Biochemist: The target is a CheW-like domain-containing protein from a Gammaproteobacteria bacterium: MSDDQIKCIVLKVNDDALLMPNASVAEIVPIKNIINVANKPVWMLGYLDWRGNSVPLISFEAMGGVRMPSLATGTVKAAVLFSIGEDKNIPYVSILMQGAPSIVSVREEDIMASEVVNNHPAIEEKIEIDGTAYSIVNIERLEELVKEVLTH

The starting binder is a 121-residue nanobody: QVQLVETGGGLVQPGGSLRLSCAASGFTENLLYMGWARQVPGKGLEWVSYINIKGDSQYQDSVKGRFTISRDNAKSTVYLQMNSLKPEDTAVYYCATLSIDLETNRLIESWGQGTQVTVSS

In silico complex, binder last:
Amino acid sequence: MSDDQIKCIVLKVNDDALLMPNASVAEIVPIKNIINVANKPVWMLGYLDWRGNSVPLISFEAMGGVRMPSLATGTVKAAVLFSIGEDKNIPYVSILMQGAPSIVSVREEDIMASEVVNNHPAIEEKIEIDGTAYSIVNIERLEELVKEVLTH
Amino acid sequence: QVQLVETGGGLVQPGGSLRLSCAASGFTENLLYMGWARQVPGKGLEWVSYINIKGDSQYQDSVKGRFTISRDNAKSTVYLQMNSLKPEDTAVYYCATLSIDLETNRLIESWGQGTQVTVSS
Repeated sequence: MSDDQIKCIVLKVNDDALLMPNASVAEIVPIKNIINVANKPVWMLGYLDWRGNSVPLISFEAMGGVRMPSLATGTVKAAVLFSIGEDKNIPYVSILMQGAPSIVSVREEDIMASEVVNNHPAIEEKIEIDGTAYSIVNIERLEELVKEVLTH
Repeated sequence: QVQLVETGGGLVQPGGSLRLSCAASGFTENLLYMGWARQVPGKGLEWVSYINIKGDSQYQDSVKGRFTISRDNAKSTVYLQMNSLKPEDTAVYYCATLSIDLETNRLIESWGQGTQVTVSS
């Protein structure tokens, strides 16, 4: 096998394709209920009940600014992510996504930097692979942002 | 299905104020956001401000401190108070909602017809 390839999952959100390691995703599930909470940022949509866990559901796009999340077509799902931090109090976070995920094998040599300005606090870098734009998710930073909201 | 009616647009001098209203009816229980977008002449749509059903709000940087979004729970109405208006705020302002149908897991966007705001001497 190519020893330089990393298997990544692509999660589609409004006007963006999020790229992260495939192993970061625990499950992609339908949204059956959203428990809303007060006094949280607008990107904190609420909580899902998933496998007996109360999992935060977030709008990734809304974390980056005043873009109301919207989907032109298709259904939405929640992508449940494993926590990669050491804080046991937040074992999972979920992202509102659309459609089906896809898997891409990525070699570092195929990555080109995008000229698009990155203003999103949880995007590591905006890139292109073979002319297709992606946003590399900084999962550690994403987890930190969610923890800050959940502590108060 | 949600129905939206905007009012409150008009002509105002720079530095003036306007208050936009959006009366909403037919809400589903799965409303995520309500808010305002604007169509600036020669540019695409841009979001201005939005509020969730619990009253937490977010603003575009260019309007922070000048615009205030609020909600009257008793009347199912969302307001946009626009102060210190500038010529670059000239646009058609649309009220919009985003909800999710939990049985189909489809997002539902609803838009009003828009109201013109013109800031000019």

How does it sit?

Structural biologist: The structures are predictions, and every binding outcome is computed from them rather than measured. Numbering runs sequentially along each chain, not by an antibody scheme.

The binder's CDR2 lies along the target's N36 to V42 stretch. Binder Y33, W47 and Y50 gather around target V42 and V66 to P69, while CDR3 reaches target I31, P69, S70 and V76. This is our first working design.

Biochemist: Give a verdict on L32→Y in CDR1: tighter, looser or the same binding?

Structural biologist: Looser, by prediction. Leucine only grazes target I34, and with tyrosine the binder cannot be placed reliably. So slight a contact doesn't explain the loss.

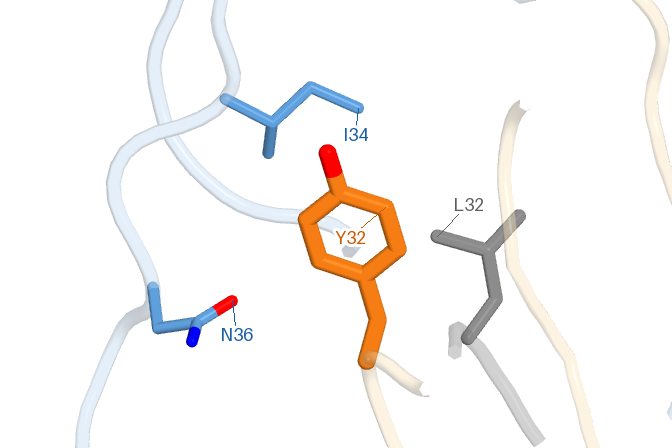
L32→Y near target I34 and N36, with the old side chain gray, the new one orange and target residues blue. Only one of the repeated predictions is pictured each time, with dashes for its possible hydrogen bonds; the text counts only contacts that most of the models share.

Biochemist: Can I order E109→A in CDR3 without worrying about losing binding?

Structural biologist: No, binding is expected to drop. Glutamate rests against target S70, and the alanine variant has no dependable pose. A methyl group may be too short to reach that loop.

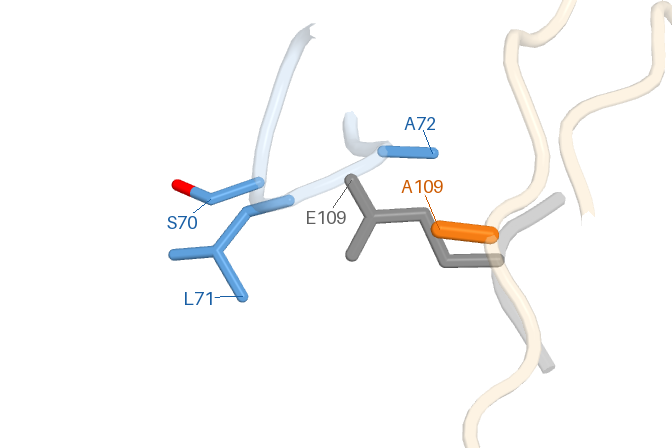
E109→A beside target S70, L71 and A72.

Biochemist: Does N105→R in CDR3 hurt or help?

Structural biologist: It hurts predicted binding. Asparagine touches target I31 and V76, hydrogen-bonds to the I31 backbone and pairs backbone to backbone with V76. Arginine leaves the pose uncertain, perhaps because it is too long for that close fit.

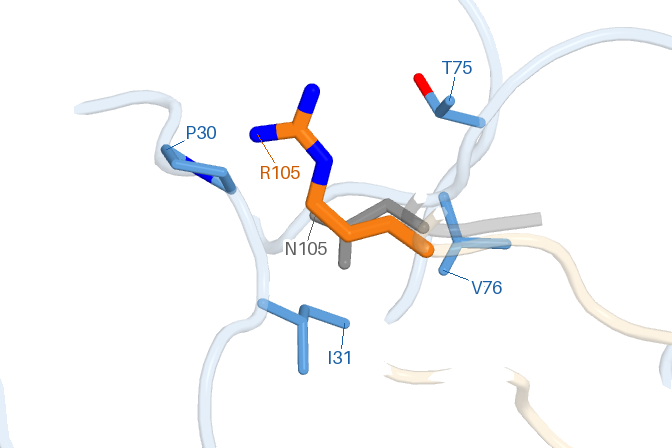
N105→R with target P30, I31, T75 and V76.

Biochemist: Pick the word for K54→D in CDR2: stronger or weaker?

Structural biologist: Far stronger, as modelled. Lysine lies against target N36, V37 and A38. Aspartate contacts A38 and N39, hydrogen-bonds to the backbones of N39 and K40, and forms a salt bridge with K40. A short carboxylate plausibly suits a loop offering backbone amides and a positive charge.

Elsewhere, binder N52 and D56 gain hydrogen bonds to the target backbone at K40 and V42 respectively, and binder L107 meets target P69. This variant becomes the working design.

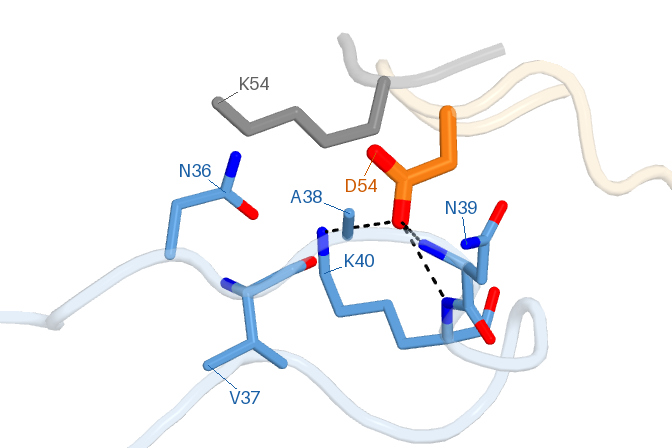
K54→D along target N36 to K40.

Biochemist: With D54 in place, can an L32→Y variant out-bind the working design?

Structural biologist: No, it is predicted to fall short. Leucine has no consistent contact here. Tyrosine reaches target I34, but binder L107 loses target P69, so accommodating the ring may disturb CDR3.

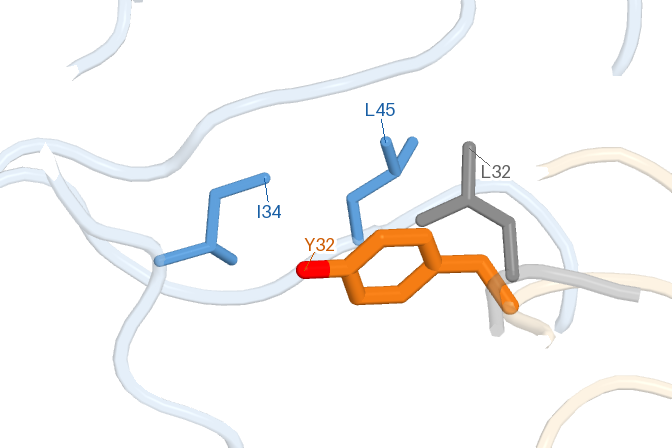
L32→Y near target I34 and L45.

Biochemist: Is D56→N in CDR2 favourable or unfavourable?

Structural biologist: Neither; the prediction looks neutral. Aspartate touches target P41 and V42 and bonds to the V42 backbone, whereas asparagine bonds to the K40 backbone. The charge seems dispensable when a similar polar group takes over. The working design keeps D56.

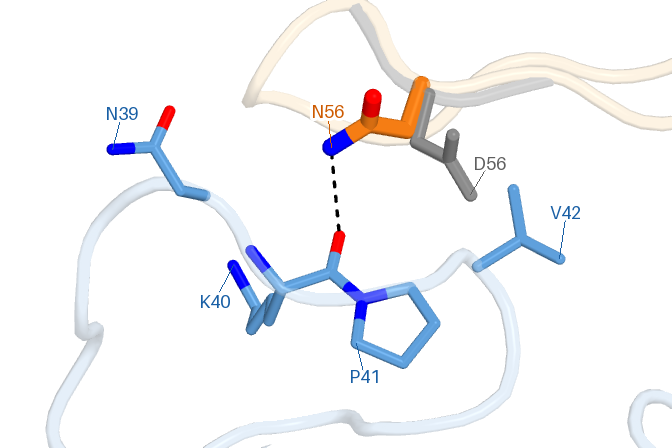
D56→N beside target N39 to V42.

Biochemist: What is the verdict on N105→R in this background?

Structural biologist: Much looser, the prediction says. Asparagine again ties into the target backbone at I31 and V76, and arginine again gives no trustworthy placement. The added CDR2 bonds apparently cannot compensate.

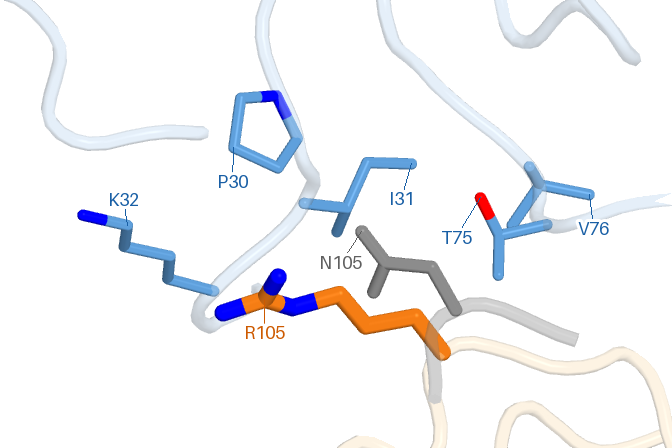
N105→R with target I31, K32 and V76.

Biochemist: Could I order L102→M in CDR3 and keep binding?

Structural biologist: No, computed binding drops. Leucine sits against target I31, and methionine keeps that contact while adding I34. The contacts don't explain the drop, though holding a more flexible chain still may carry a cost.

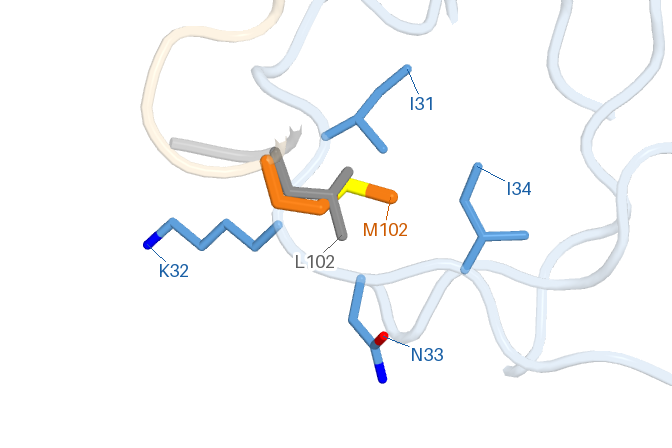
L102→M beside target I31 to I34.

Biochemist: Say whether L102→A hurts or helps.

Structural biologist: It hurts badly in the model. Alanine touches target K32 instead of I31. Binder N30 gains backbone bonds to target K32 and I34, but binder Y50 and Q58 lose target V66, and Y50 loses its bond to G65. Shrinking the side chain seems to shift the binder at the expense of another patch.

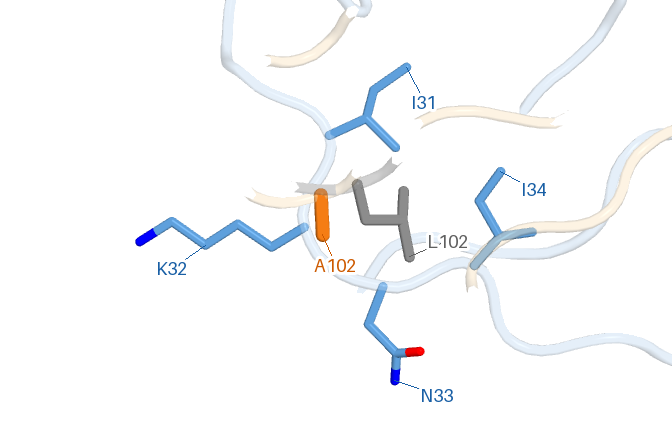
L102→A beside target I31 to I34.

Biochemist: Stronger or weaker for D56→F?

Structural biologist: Predicted to be far weaker, and no clear pose emerges. Unlike aspartate or asparagine, the bulky phenyl ring cannot hydrogen-bond to the target's K40 to V42 backbone, which may be why it fares so differently.

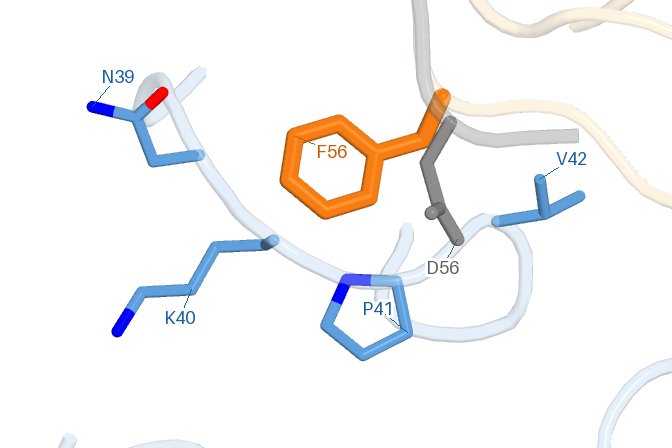
D56→F beside target N39 to V42.

Biochemist: Can the L102→I variant out-bind the working design?

Structural biologist: No, its modelled binding falls short. Isoleucine trades target I31 for K32. Since it matches leucine in size, and methionine also loses ground, shape probably matters here beyond hydrophobicity.

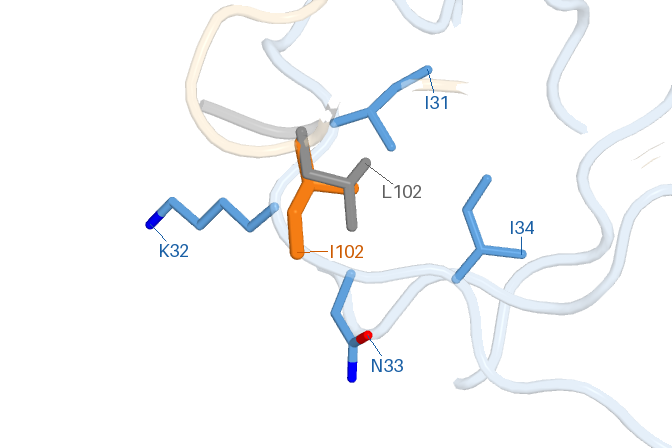
L102→I beside target I31 to I34.

Biochemist: State whether E109→N is favourable or unfavourable.

Structural biologist: Strongly unfavourable, as computed. In the working design, glutamate contacts target L71 and bonds to the backbones of L71 and A72. Asparagine bonds to the S70 backbone instead. The binder also loses D54's salt bridge, D56's bond to target V42 and L107's contact with target P69. Together with the alanine result, this suggests that glutamate's reach or charge steadies the wider interface.

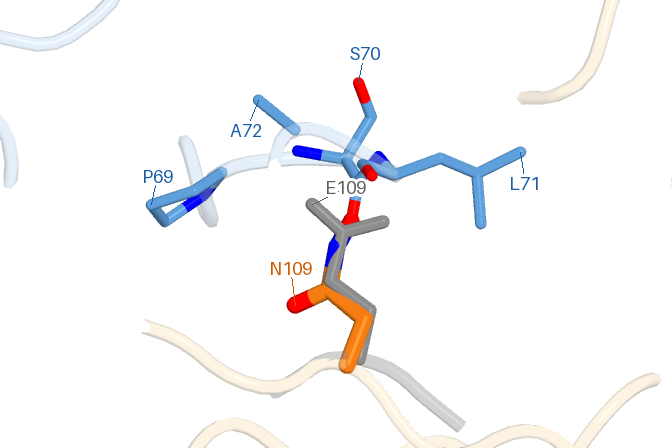
E109→N along target P69 to A72.

Biochemist: Tighter, looser or the same with L98→F in CDR3?

Structural biologist: Looser is the prediction. Leucine nestles against target M68 and P69, while phenylalanine merely brushes M68. Binder I100 gains target L96, but binder L107 loses target P69. The larger ring seems to fit this patch less well.

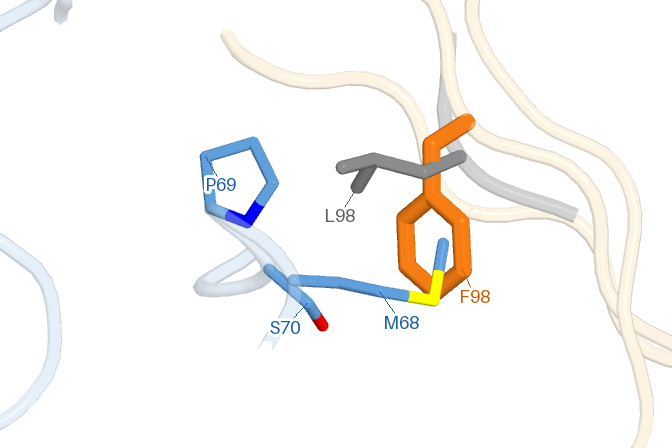
L98→F near target M68, P69 and S70.

Biochemist: Can I order N52→S in CDR2 without sacrificing binding?

Structural biologist: No, a steep drop is expected. Asparagine bonds to the backbones of target K40 and P41 and leans on V42. With serine there is no settled pose. It is polar too, but probably too short to make both bonds.

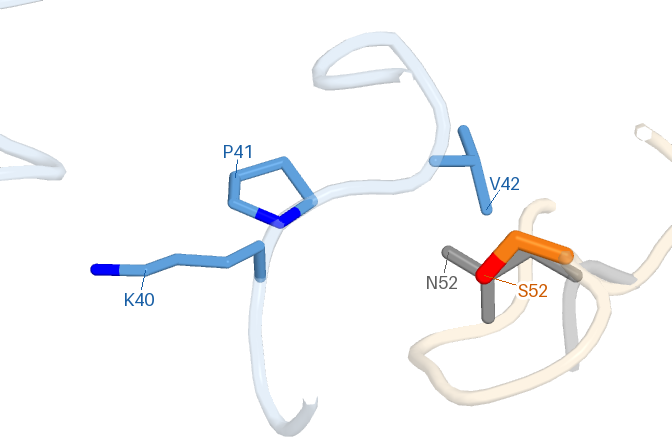
N52→S with target K40, P41 and V42.

Biochemist: Does D54→W help or hurt?

Structural biologist: It greatly hurts predicted binding, and the placement becomes unreliable. Tryptophan has no carboxylate to reproduce the bonds to target N39 and K40 or the salt bridge, and its bulk may crowd the loop.

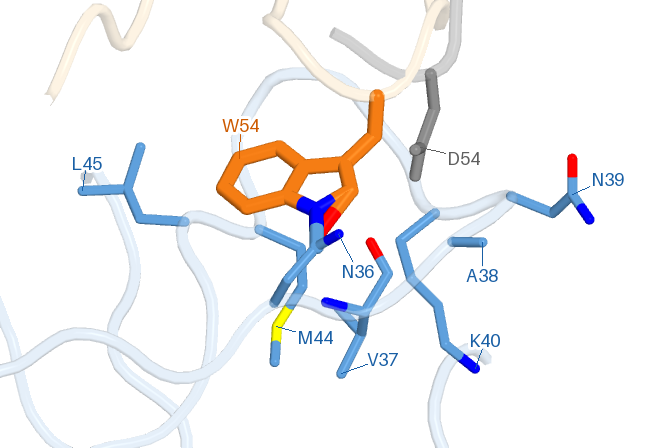
D54→W near target N36 to K40, M44 and L45.

Biochemist: Which word fits Y59→M in CDR2: stronger or weaker?

Structural biologist: Stronger, by prediction. Both residues only skim target V66, so direct contact doesn't explain it. Binder Y50 gains target A62, while binder D54 loses target A38 and binder Q58 loses its bond to target G65. The benefit may come indirectly, through how CDR2 settles. M59 joins the working design.

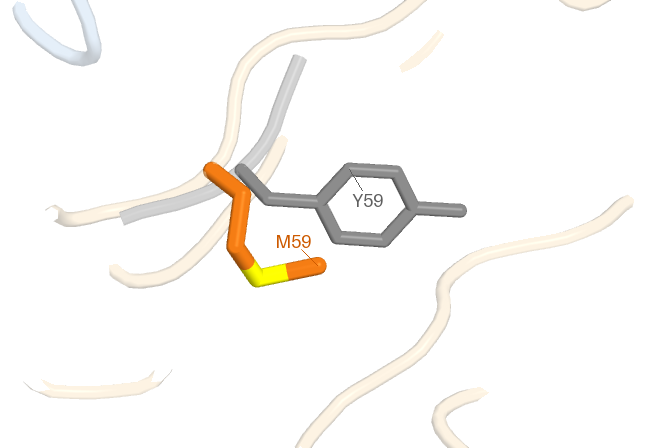
Y59→M, with no target residue close enough to be drawn.

Biochemist: Can L107→K in CDR3 out-bind that working design?

Structural biologist: No, it is modelled to fall far short. Leucine lies against target P69, S70 and V76, and lysine yields no convincing pose. Putting a charge into that largely nonpolar contact is probably costly.

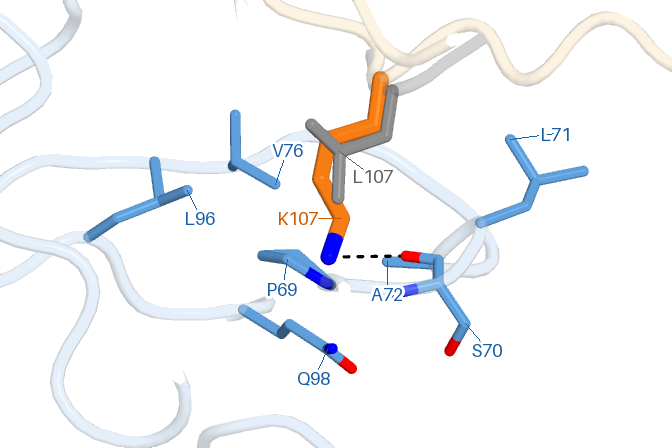
L107→K near target P69, S70, V76 and L96.

Biochemist: Which design is best overall?

Structural biologist: The one carrying K54→D and Y59→M: QVQLVETGGGLVQPGGSLRLSCAASGFTENLLYMGWARQVPGKGLEWVSYINIDGDSQMQDSVKGRFTISRDNAKSTVYLQMNSLKPEDTAVYYCATLSIDLETNRLIESWGQGTQVTVSS

Its predicted binding is far better than the start's, with moderate confidence in the modelled interface.

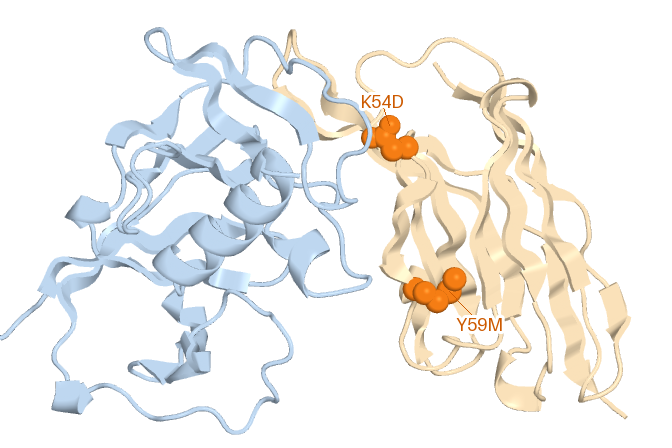
The final complex, with the target pale blue, the binder pale orange and the side chains from K54→D and Y59→M as orange spheres.

Biochemist: So what does this target want from a binder?

Structural biologist: The predictions favour compact polar side chains along the target's N39 to V42 backbone: binder N52, aspartate or asparagine at 56, and D54, which also pairs with the charge of target K40. In CDR3, they favour N105 bonding to target I31 and V76, and the long, acidic E109 beside target L71.

They also favour keeping the binder's leucines, L98 and L107 around target P69 and L102 on target I31. Binder Y33, W47 and Y50 cover the patch around target V42 and M68, though no variant tests them, and methionine is preferred to tyrosine at 59.

On the binder, they argue against aromatic rings at 32, 54, 56 and 98, positive charges at 54, 105 and 107, and shorter side chains at 52, 102 and 109.